How does a small helical protein grip a surface of strands and loops, where aromatic and aliphatic side chains lie among charged groups and backbone atoms? It must cover the nonpolar patches while giving any polar group it buries a partner to replace water. Our target is a CXXC motif containing zinc binding protein from Trichuris, and our binder is an 89-residue minibinder.

Target sequence: MPKFALELKFTCENLRELSPSYPCFRWLLKLKCTGCGEMTDKWQYIIEEEKFEIPSSRGQANFLCKCKLCGEQSSVDIIKNSTRSYKTDLTQMWQRMVVFDCRGMEPIDYNPDGGWTVVSSKSNATYEYISLDENEWLEYDEEGRVQLSIGSVEHRFVRV

Starting binder: QNPYAGSGLLKEQLAARPPSDAFQAVVEYAQKNKRNANARALLQRAVELRIEGDGEKFFREVVSLAEKYGFRKLYERLARYFALWEALQ

The two are predicted to dock like this:
Amino acid sequence: MPKFALELKFTCENLRELSPSYPCFRWLLKLKCTGCGEMTDKWQYIIEEEKFEIPSSRGQANFLCKCKLCGEQSSVDIIKNSTRSYKTDLTQMWQRMVVFDCRGMEPIDYNPDGGWTVVSSKSNATYEYISLDENEWLEYDEEGRVQLSIGSVEHRFVRV
Amino acid sequence: QNPYAGSGLLKEQLAARPPSDAFQAVVEYAQKNKRNANARALLQRAVELRIEGDGEKFFREVVSLAEKYGFRKLYERLARYFALWEALQ
């Protein structure tokens, strides 16, 4: 029942599209067990196209694990149709990107990692699966004669 | 070695990890070699194969292309993921 929206704030220039690249976009999360407080020690990735059977249930989720400390079975599922592109005309504004249905764990951190698609606002130049290494990305659009940029990425989780 | 040991992930989820990690390896290689036309072609084919969803076809083709194009280190990574995937079948 607990749902968490991931909201992102990008600083971007000269982009008309900023969106997850499909297939296999990875939402990288650190998760905390709601029962005992144990946190995942490594980034866990959630892929919307991957569905796994929940043990002793008819349900499925995009991510399943057991807590290393207390053994509680946990799941994270992406709410159907909740993923969004970032509206680049609203740069530097918090925008909801995805909603997670979390059972037994809750998200405590996010890594934008990579795998994003950007499209120039001044041409048809398209860049897929780009890396946001160190929360930034820069590219020169030869056709549009402009620099494309993502200058920062901030995140937050909002209980919904 | 099995990099997924002790992960807390269930068996069917573990079986999905090698193709996903292999795809990410192709993505990373293409991003580091973005002026190489063959690296871009490998990524494009890998994308098509992931859409199809056939894990064996995905691995056989991406491993073959990495070898054909001479991407030695990528080939070795993909071959390891393929072996891990086979062991989890």
């Amino acid at each position: 029942m607990p749902k968490f929206a991931l909201e992102l704030k990008f600083t971007c220039e000269n982009l008309r599209e900023l969106s997850p690249s499909y297939p296999c976009f990875r939402w990288l999360l650190k998760l905390k067990c709601t029962g005992c407080g144990e946190m995942t020690d490594k980034w866990q990735y959630i892929i919307e196209e991957e569905k796994f059977e929940i043990p002793s249930s008819r349900g499925q989720a995009n991510f399943l694990c057991k807590c290393k400390l207390c053994g509680e079975q946990s799941s994270v599922d992406i709410i159907k149709n909740s993923t969004r592109s970032y509206k680049t005309d609203l740069t530097q504004m918090w925008q909801r990107m995805v909603v997670f249905d979390c059972r037994g764990m809750e998200p405590i951190d996010y890594n934008p990692d990579g795998g994003w698609t950007v499209v120039s606002s001044k041409s048809n130049a398209t860049y897929e699966y780009i890396s946001l290494d160190e929360n930034e990305w820069l590219e020169y659009d030869e056709e549009g004669r402009v620099q494309l940029s993502i200058g920062s990425v901030e995140h937050r989780f909002v209980r919904v | 070695q099995n990099p997924y040991a002790g992960s807390g992930l269930l068996k069917e989820q573990l079986a999905a990890r090698p193709p996903s990690d292999a795809f990410q390896a192709v993505v990373e290689y293409a991003q580091k070699n973005k002026r190489n036309a063959n690296a871009r072609a490998l990524l494009q084919r890998a994308v098509e194969l992931r859409i199809e969803g056939d894990g064996e076809k995905f691995f056989r083709e991406v491993v073959s292309l990495a070898e054909k194009y001479g991407f030695r280190k990528l080939y070795e990574r993909l071959a390891r993921y393929f072996a891990l995937w086979e062991a989890l079948q």

All structures and outcomes here are computed, with each mutation's effect inferred from a modelled interface rather than measured. Each round mutates the parent, the best design so far.

## Round 1

We begin with Glu12→Ala/Gln24→Asn in the binder's first helix. Glu12 rests against target Phe52, and Gln24 against target Arg26. Predicted recognition of the target is far poorer, so the starting design stays. The variant cannot be placed reliably. Both shorter side chains may fail to reach their partners, but their effects cannot be separated.

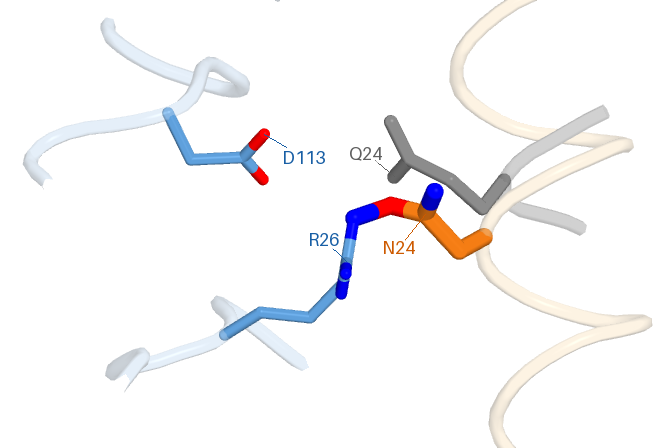
Gln24→Asn beside target Arg26 and Asp113, with the old side chain gray, the new one orange and target residues blue. Throughout, dashed lines are the polar contacts of just the one model drawn; the text goes by what most predictions agree on, which may be fewer bonds.

## Round 2

Next is Gln13→Leu/Arg17→Trp, also in helix 1. Gln13 touches target Phe52, Phe63 and Leu64 and hydrogen-bonds to the Leu64 backbone. Arg17 lies against target Tyr45, bonds to its backbone and forms a salt bridge with target Glu50.

This variant is a much weaker predicted binder and is dropped. No dependable arrangement emerges. Leucine cannot replace glutamine's hydrogen bond, and tryptophan lacks arginine's charge and flexibility; either could matter.

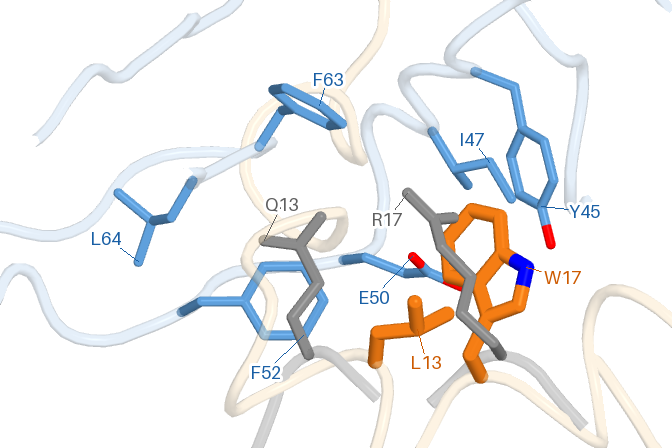
Gln13→Leu/Arg17→Trp laid onto the parent's pose, near target Tyr45, Glu50, Phe52 and Leu64.

## Round 3

Arg17→Gln/Ile51→Val changes the arginine that spans target Tyr45 and Glu50, along with a helix 2 residue touching target Pro23. The variant is expected to fall far short of the parent.

Val51 still meets Pro23, but Gln17 finds no lasting partner. The binder shifts: its Asn2 reaches target Tyr22 and Glu48, while its loop at Gly8 to Leu10 loses contacts. Arginine's reach probably helps to position it.

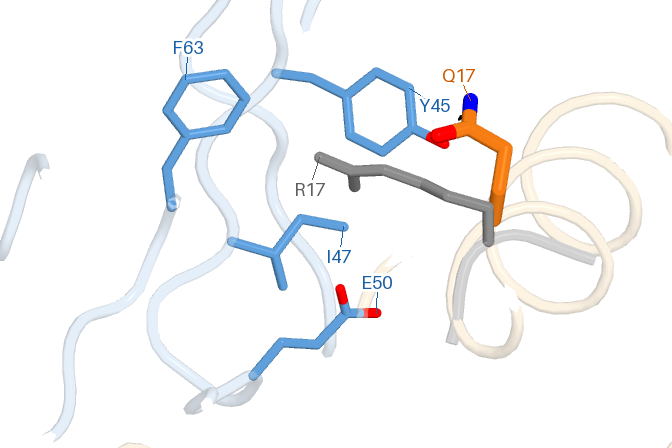
Arg17→Gln with target Tyr45, Ile47, Glu50 and Phe63.

## Round 4

Glu12→Ala/Ala16→Gly alters residues one helical turn apart, both against target Phe52. The computed call is that binding is sharply down, and the parent stands. The complex has no trustworthy geometry. Trimming both side chains probably uncovers the ring, and glycine may also loosen the helix.

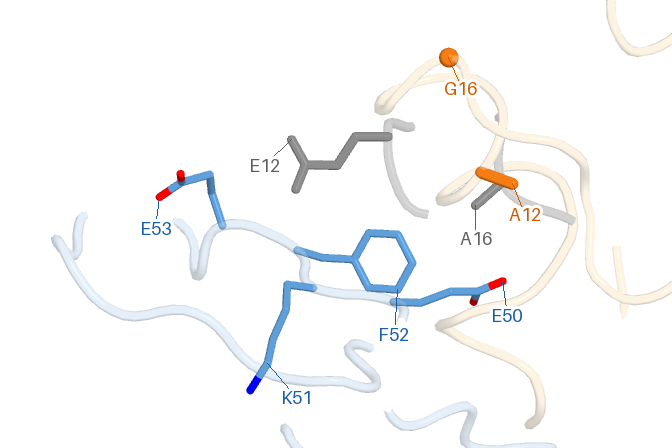
Glu12→Ala/Ala16→Gly laid onto the parent's pose, near target Phe52 and Glu53.

## Round 5

Phe23→Val/Gln31→Met moves further along helix 1. Phe23 sits against target Cys24 and Tyr129, while Gln31 hydrogen-bonds to the backbone of target Glu128 and Tyr129.

Modelled recognition is far poorer, and neither mutation is kept. The binder's placement is uncertain. Valine offers less surface than a ring, and methionine cannot reproduce the amide's hydrogen bonds, so both are plausible causes.

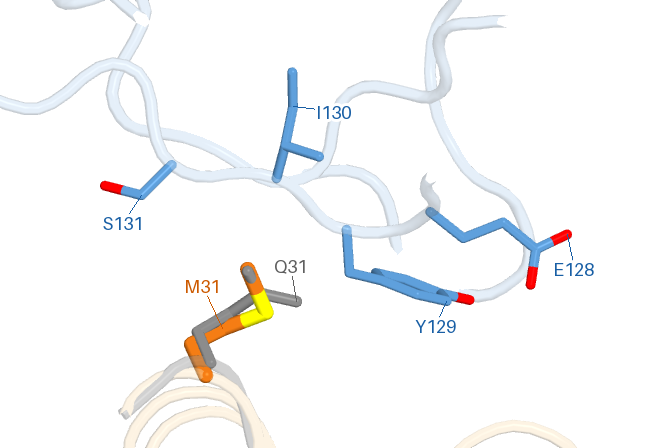
Gln31→Met laid onto the parent's pose, beside target Glu128 through Ser131.

## Round 6

Consider Ser20→Val/Arg50→Met. Ser20, in helix 1, touches target Tyr45 and hydrogen-bonds to target Glu50. The binder's Arg50, in helix 2, leans on target Cys24. This variant is a stronger predicted binder and becomes the parent.

Val20 nestles against target Tyr45 and Ile47, while Met50 only grazes target Pro23 and Cys24. Binder Arg17 gains a hydrogen bond to Tyr45 but gives up its salt bridge, which therefore seems dispensable. Better nonpolar packing at position 20 is a likely explanation, although removing the charge at 50 may also help.

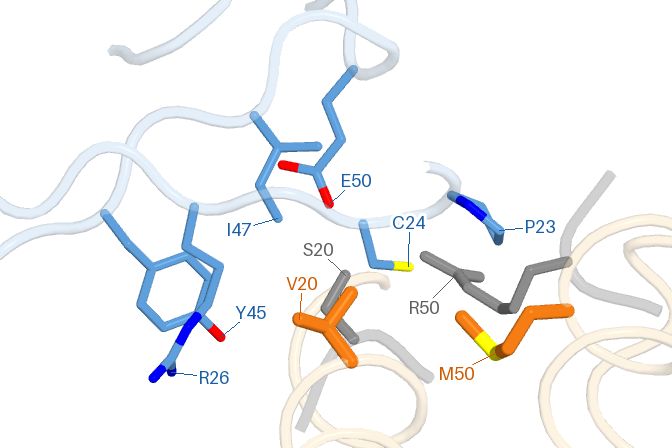
Ser20→Val/Arg50→Met with target Pro23, Cys24, Tyr45, Ile47 and Glu50.

## Round 7

Asp21→Asn/Phe23→Tyr changes the helix 1 residue that hydrogen-bonds to target Tyr45 and the ring that meets target Cys24 and Tyr129. We expect the variant to fall well short of the new parent. No convincing complex is found. Asparagine is a weaker hydrogen-bond acceptor than aspartate, and tyrosine's hydroxyl may fit poorly here. Conservative mutations can still be costly.

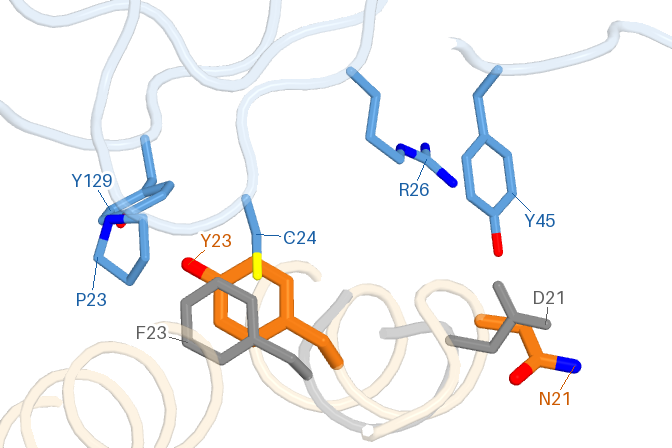
Asp21→Asn/Phe23→Tyr laid onto the parent's pose, near target Cys24, Tyr45 and Tyr129.

## Round 8

In Leu9→Ile/Gln24→Trp, the original loop leucine touches target Phe63 and the glutamine touches target Arg26. The prediction is that binding is about flat, so the parent stays.

Ile9 keeps the Phe63 contact. Trp24 spreads across target Cys24, Arg26, Gly114, Gly115 and Tyr129 and hydrogen-bonds to the Cys24 backbone. There seems to be room for a large ring, yet added contact brings this pair no net gain.

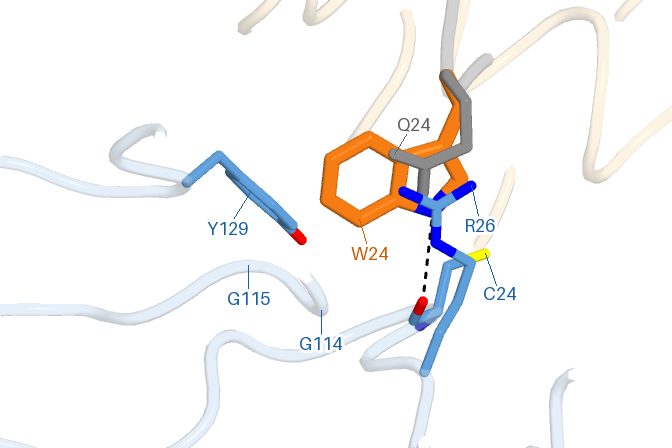
Gln24→Trp among target Cys24, Arg26, Gly114, Gly115 and Tyr129.

## Round 9

Leu14→Ile/Glu86→Arg alters helices 1 and 4, at positions with no steady contact with the target. Predicted recognition is better, and both mutations pass into the parent.

Neither new residue engages the target either, although binder Gln31 now also packs against target Tyr129. The contacts do not really explain the gain; an indirect effect on the binder's fold or charge is possible.

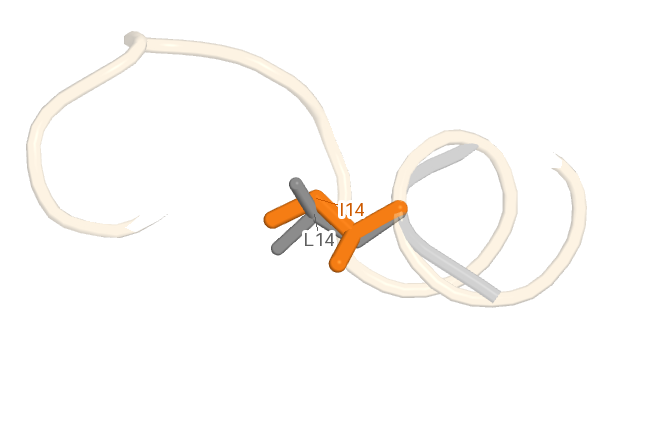
Leu14→Ile, with no target residue close enough to be drawn.

## Round 10

Leu9→Phe/Arg17→Asn replaces the leucine on target Phe63 and the arginine on target Tyr45. This variant is a weaker binder in the model and is set aside.

It adopts a different pose, with Phe9 against target Thr40, Cys67 and Met105, and Asn17 hydrogen-bonded to target Glu50. Asparagine may be too short for arginine's role, or the ring may favor another patch.

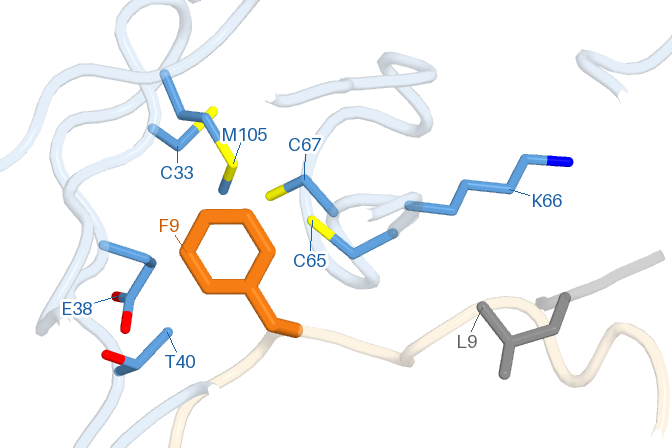
Leu9→Phe with the parent laid onto the new pose, near target Thr40, Cys67 and Met105.

## Round 11

Glu12→Phe/Lys34→Met changes the glutamate on target Phe52 and a loop lysine that forms a salt bridge with target Glu139. The variant is expected to fall short of the parent.

Phe12 makes no stable contact, and Met34 merely brushes Glu139. The binder shifts much as in round 3, losing contacts at Gly8 to Leu10. Both the lost charge pair and a poor fit at position 12 may contribute.

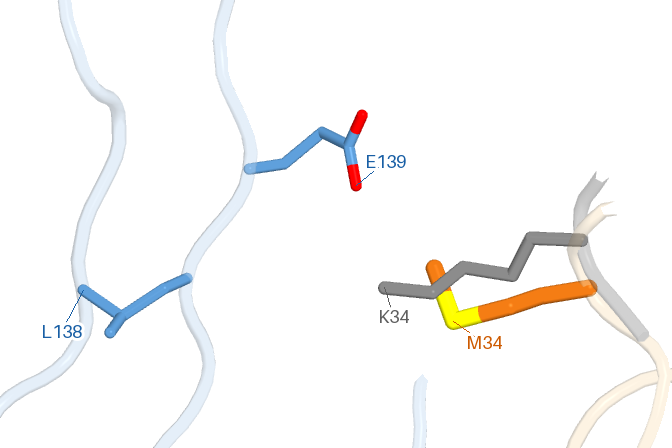
Lys34→Met beside target Leu138 and Glu139.

## Round 12

Ser7→Asn/Leu9→Gln lies in the binder's early loop, where Ser7 skims target Cys65 and Leu9 meets target Phe63. The computed call is that binding is down, leaving the parent in place.

Neither new residue holds on to the target, and binder Val20 loses target Tyr45. A polar amide is probably a poor substitute for leucine beside Phe63, though Asn7 may share responsibility.

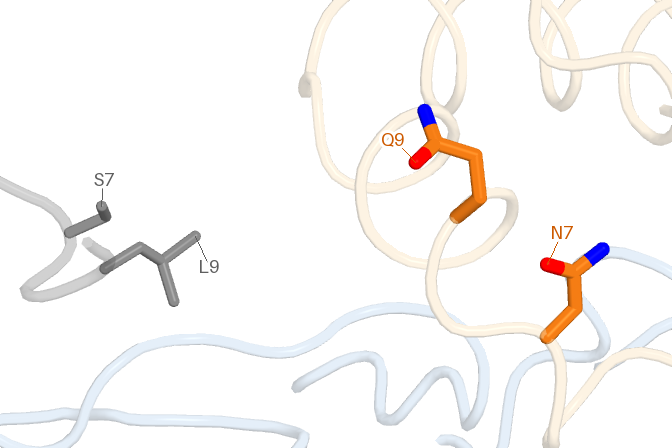
Ser7→Asn/Leu9→Gln with the parent laid onto the new pose and no target residue close enough to be drawn.

## Round 13

Glu12→Leu/Met50→Asn replaces the binder residues resting on target Phe52 and Cys24. Predicted recognition is far poorer, and the variant is discarded without a reliable pose to inspect. Asparagine may be too short and polar for the Cys24 patch. Alanine, phenylalanine and leucine at position 12 have all appeared in poorer variants, which suggests a preference for glutamate, though none was tested alone.

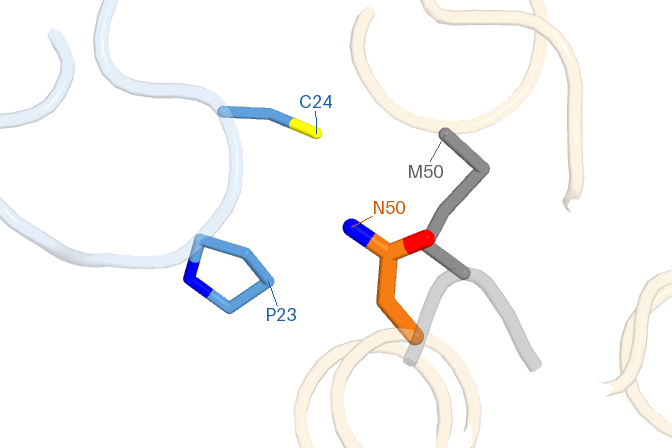
Met50→Asn near target Pro23 and Cys24.

## Round 14

Take Gly8→Trp/Gln31→Leu. Loop residue Gly8 makes a backbone-to-backbone hydrogen bond with target Lys66, and Gln31 bonds to the backbone of target Glu128 and Tyr129. This variant is a far weaker predicted binder and is not kept.

The pose shifts, Trp8 finds no steady partner, and Leu31 lies against target Gly114, Ile130 and Ser131. Nonpolar contact may not repay the amide's lost bonds, and the loop may need glycine's flexibility.

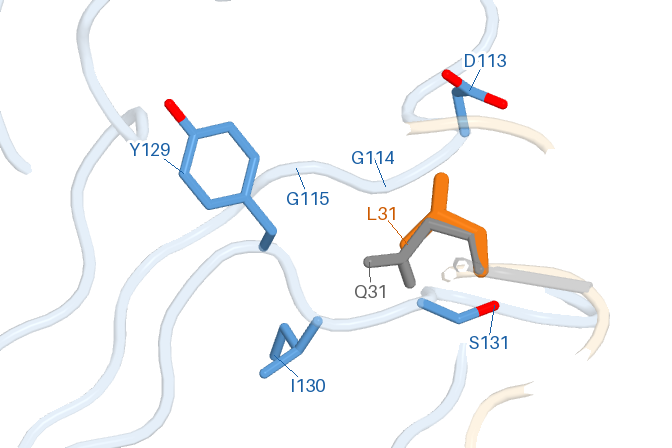
Gln31→Leu with the parent laid onto the new pose, near target Gly114, Tyr129, Ile130 and Ser131.

## Round 15

Asp21→Val/Val47→Gly changes the aspartate bonded to target Tyr45 and a helix 2 valine against target Tyr129. The variant is expected to fall far short of the parent.

Val21 has no lasting contact, and Gly47 scarcely reaches target Pro23. As the binder shifts, its Arg17 and Val20 stop packing on Tyr45, and its Gln31 on Tyr129. The pair probably weakens the hold on both tyrosines.

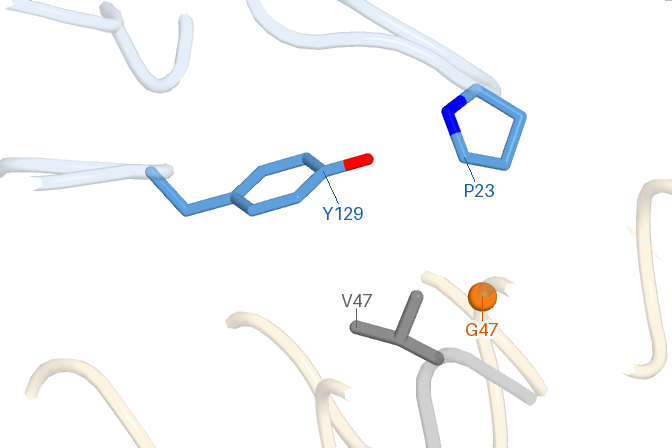
Val47→Gly near target Pro23 and Tyr129.

## What the target asks for

The best design is the round 9 variant, carrying Leu14→Ile/Ser20→Val/Arg50→Met/Glu86→Arg. It is predicted to bind far better than the starting design, with a confidently modelled interface.

Final binder: QNPYAGSGLLKEQIAARPPVDAFQAVVEYAQKNKRNANARALLQRAVELMIEGDGEKFFREVVSLAEKYGFRKLYERLARYFALWRALQ

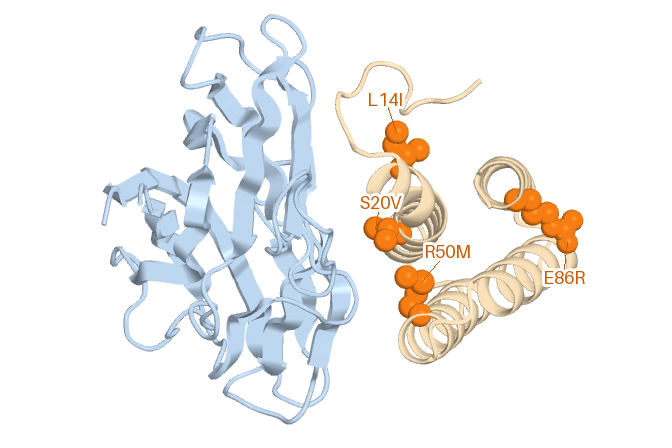
The whole final complex, with the target pale blue, the binder pale orange and side chains that differ from the start as orange spheres.

Because mutations came in pairs, preferences at single positions remain inferences. The predictions favor nonpolar cover along the interface: binder Leu9 or Ile9 on target Phe63, Ala16 on Phe52, and Val20 on Tyr45 and Ile47. Binder Phe23, Val27, Val47, Met50 and Ile51 cover the patch formed by target Pro23, Cys24 and Tyr129.

They also favor precisely placed polar groups: binder Gln13 and Gln31 for the target's backbone, Arg17 and Asp21 for target Tyr45, and Lys34 for target Glu139. Keep binder Gly8 beside target Lys66 and Glu12 on target Phe52. Binder position 24 appears to accept glutamine or tryptophan. Avoid shrinking the side chains that cover the target's rings, or trading backbone hydrogen bonds for nonpolar bulk.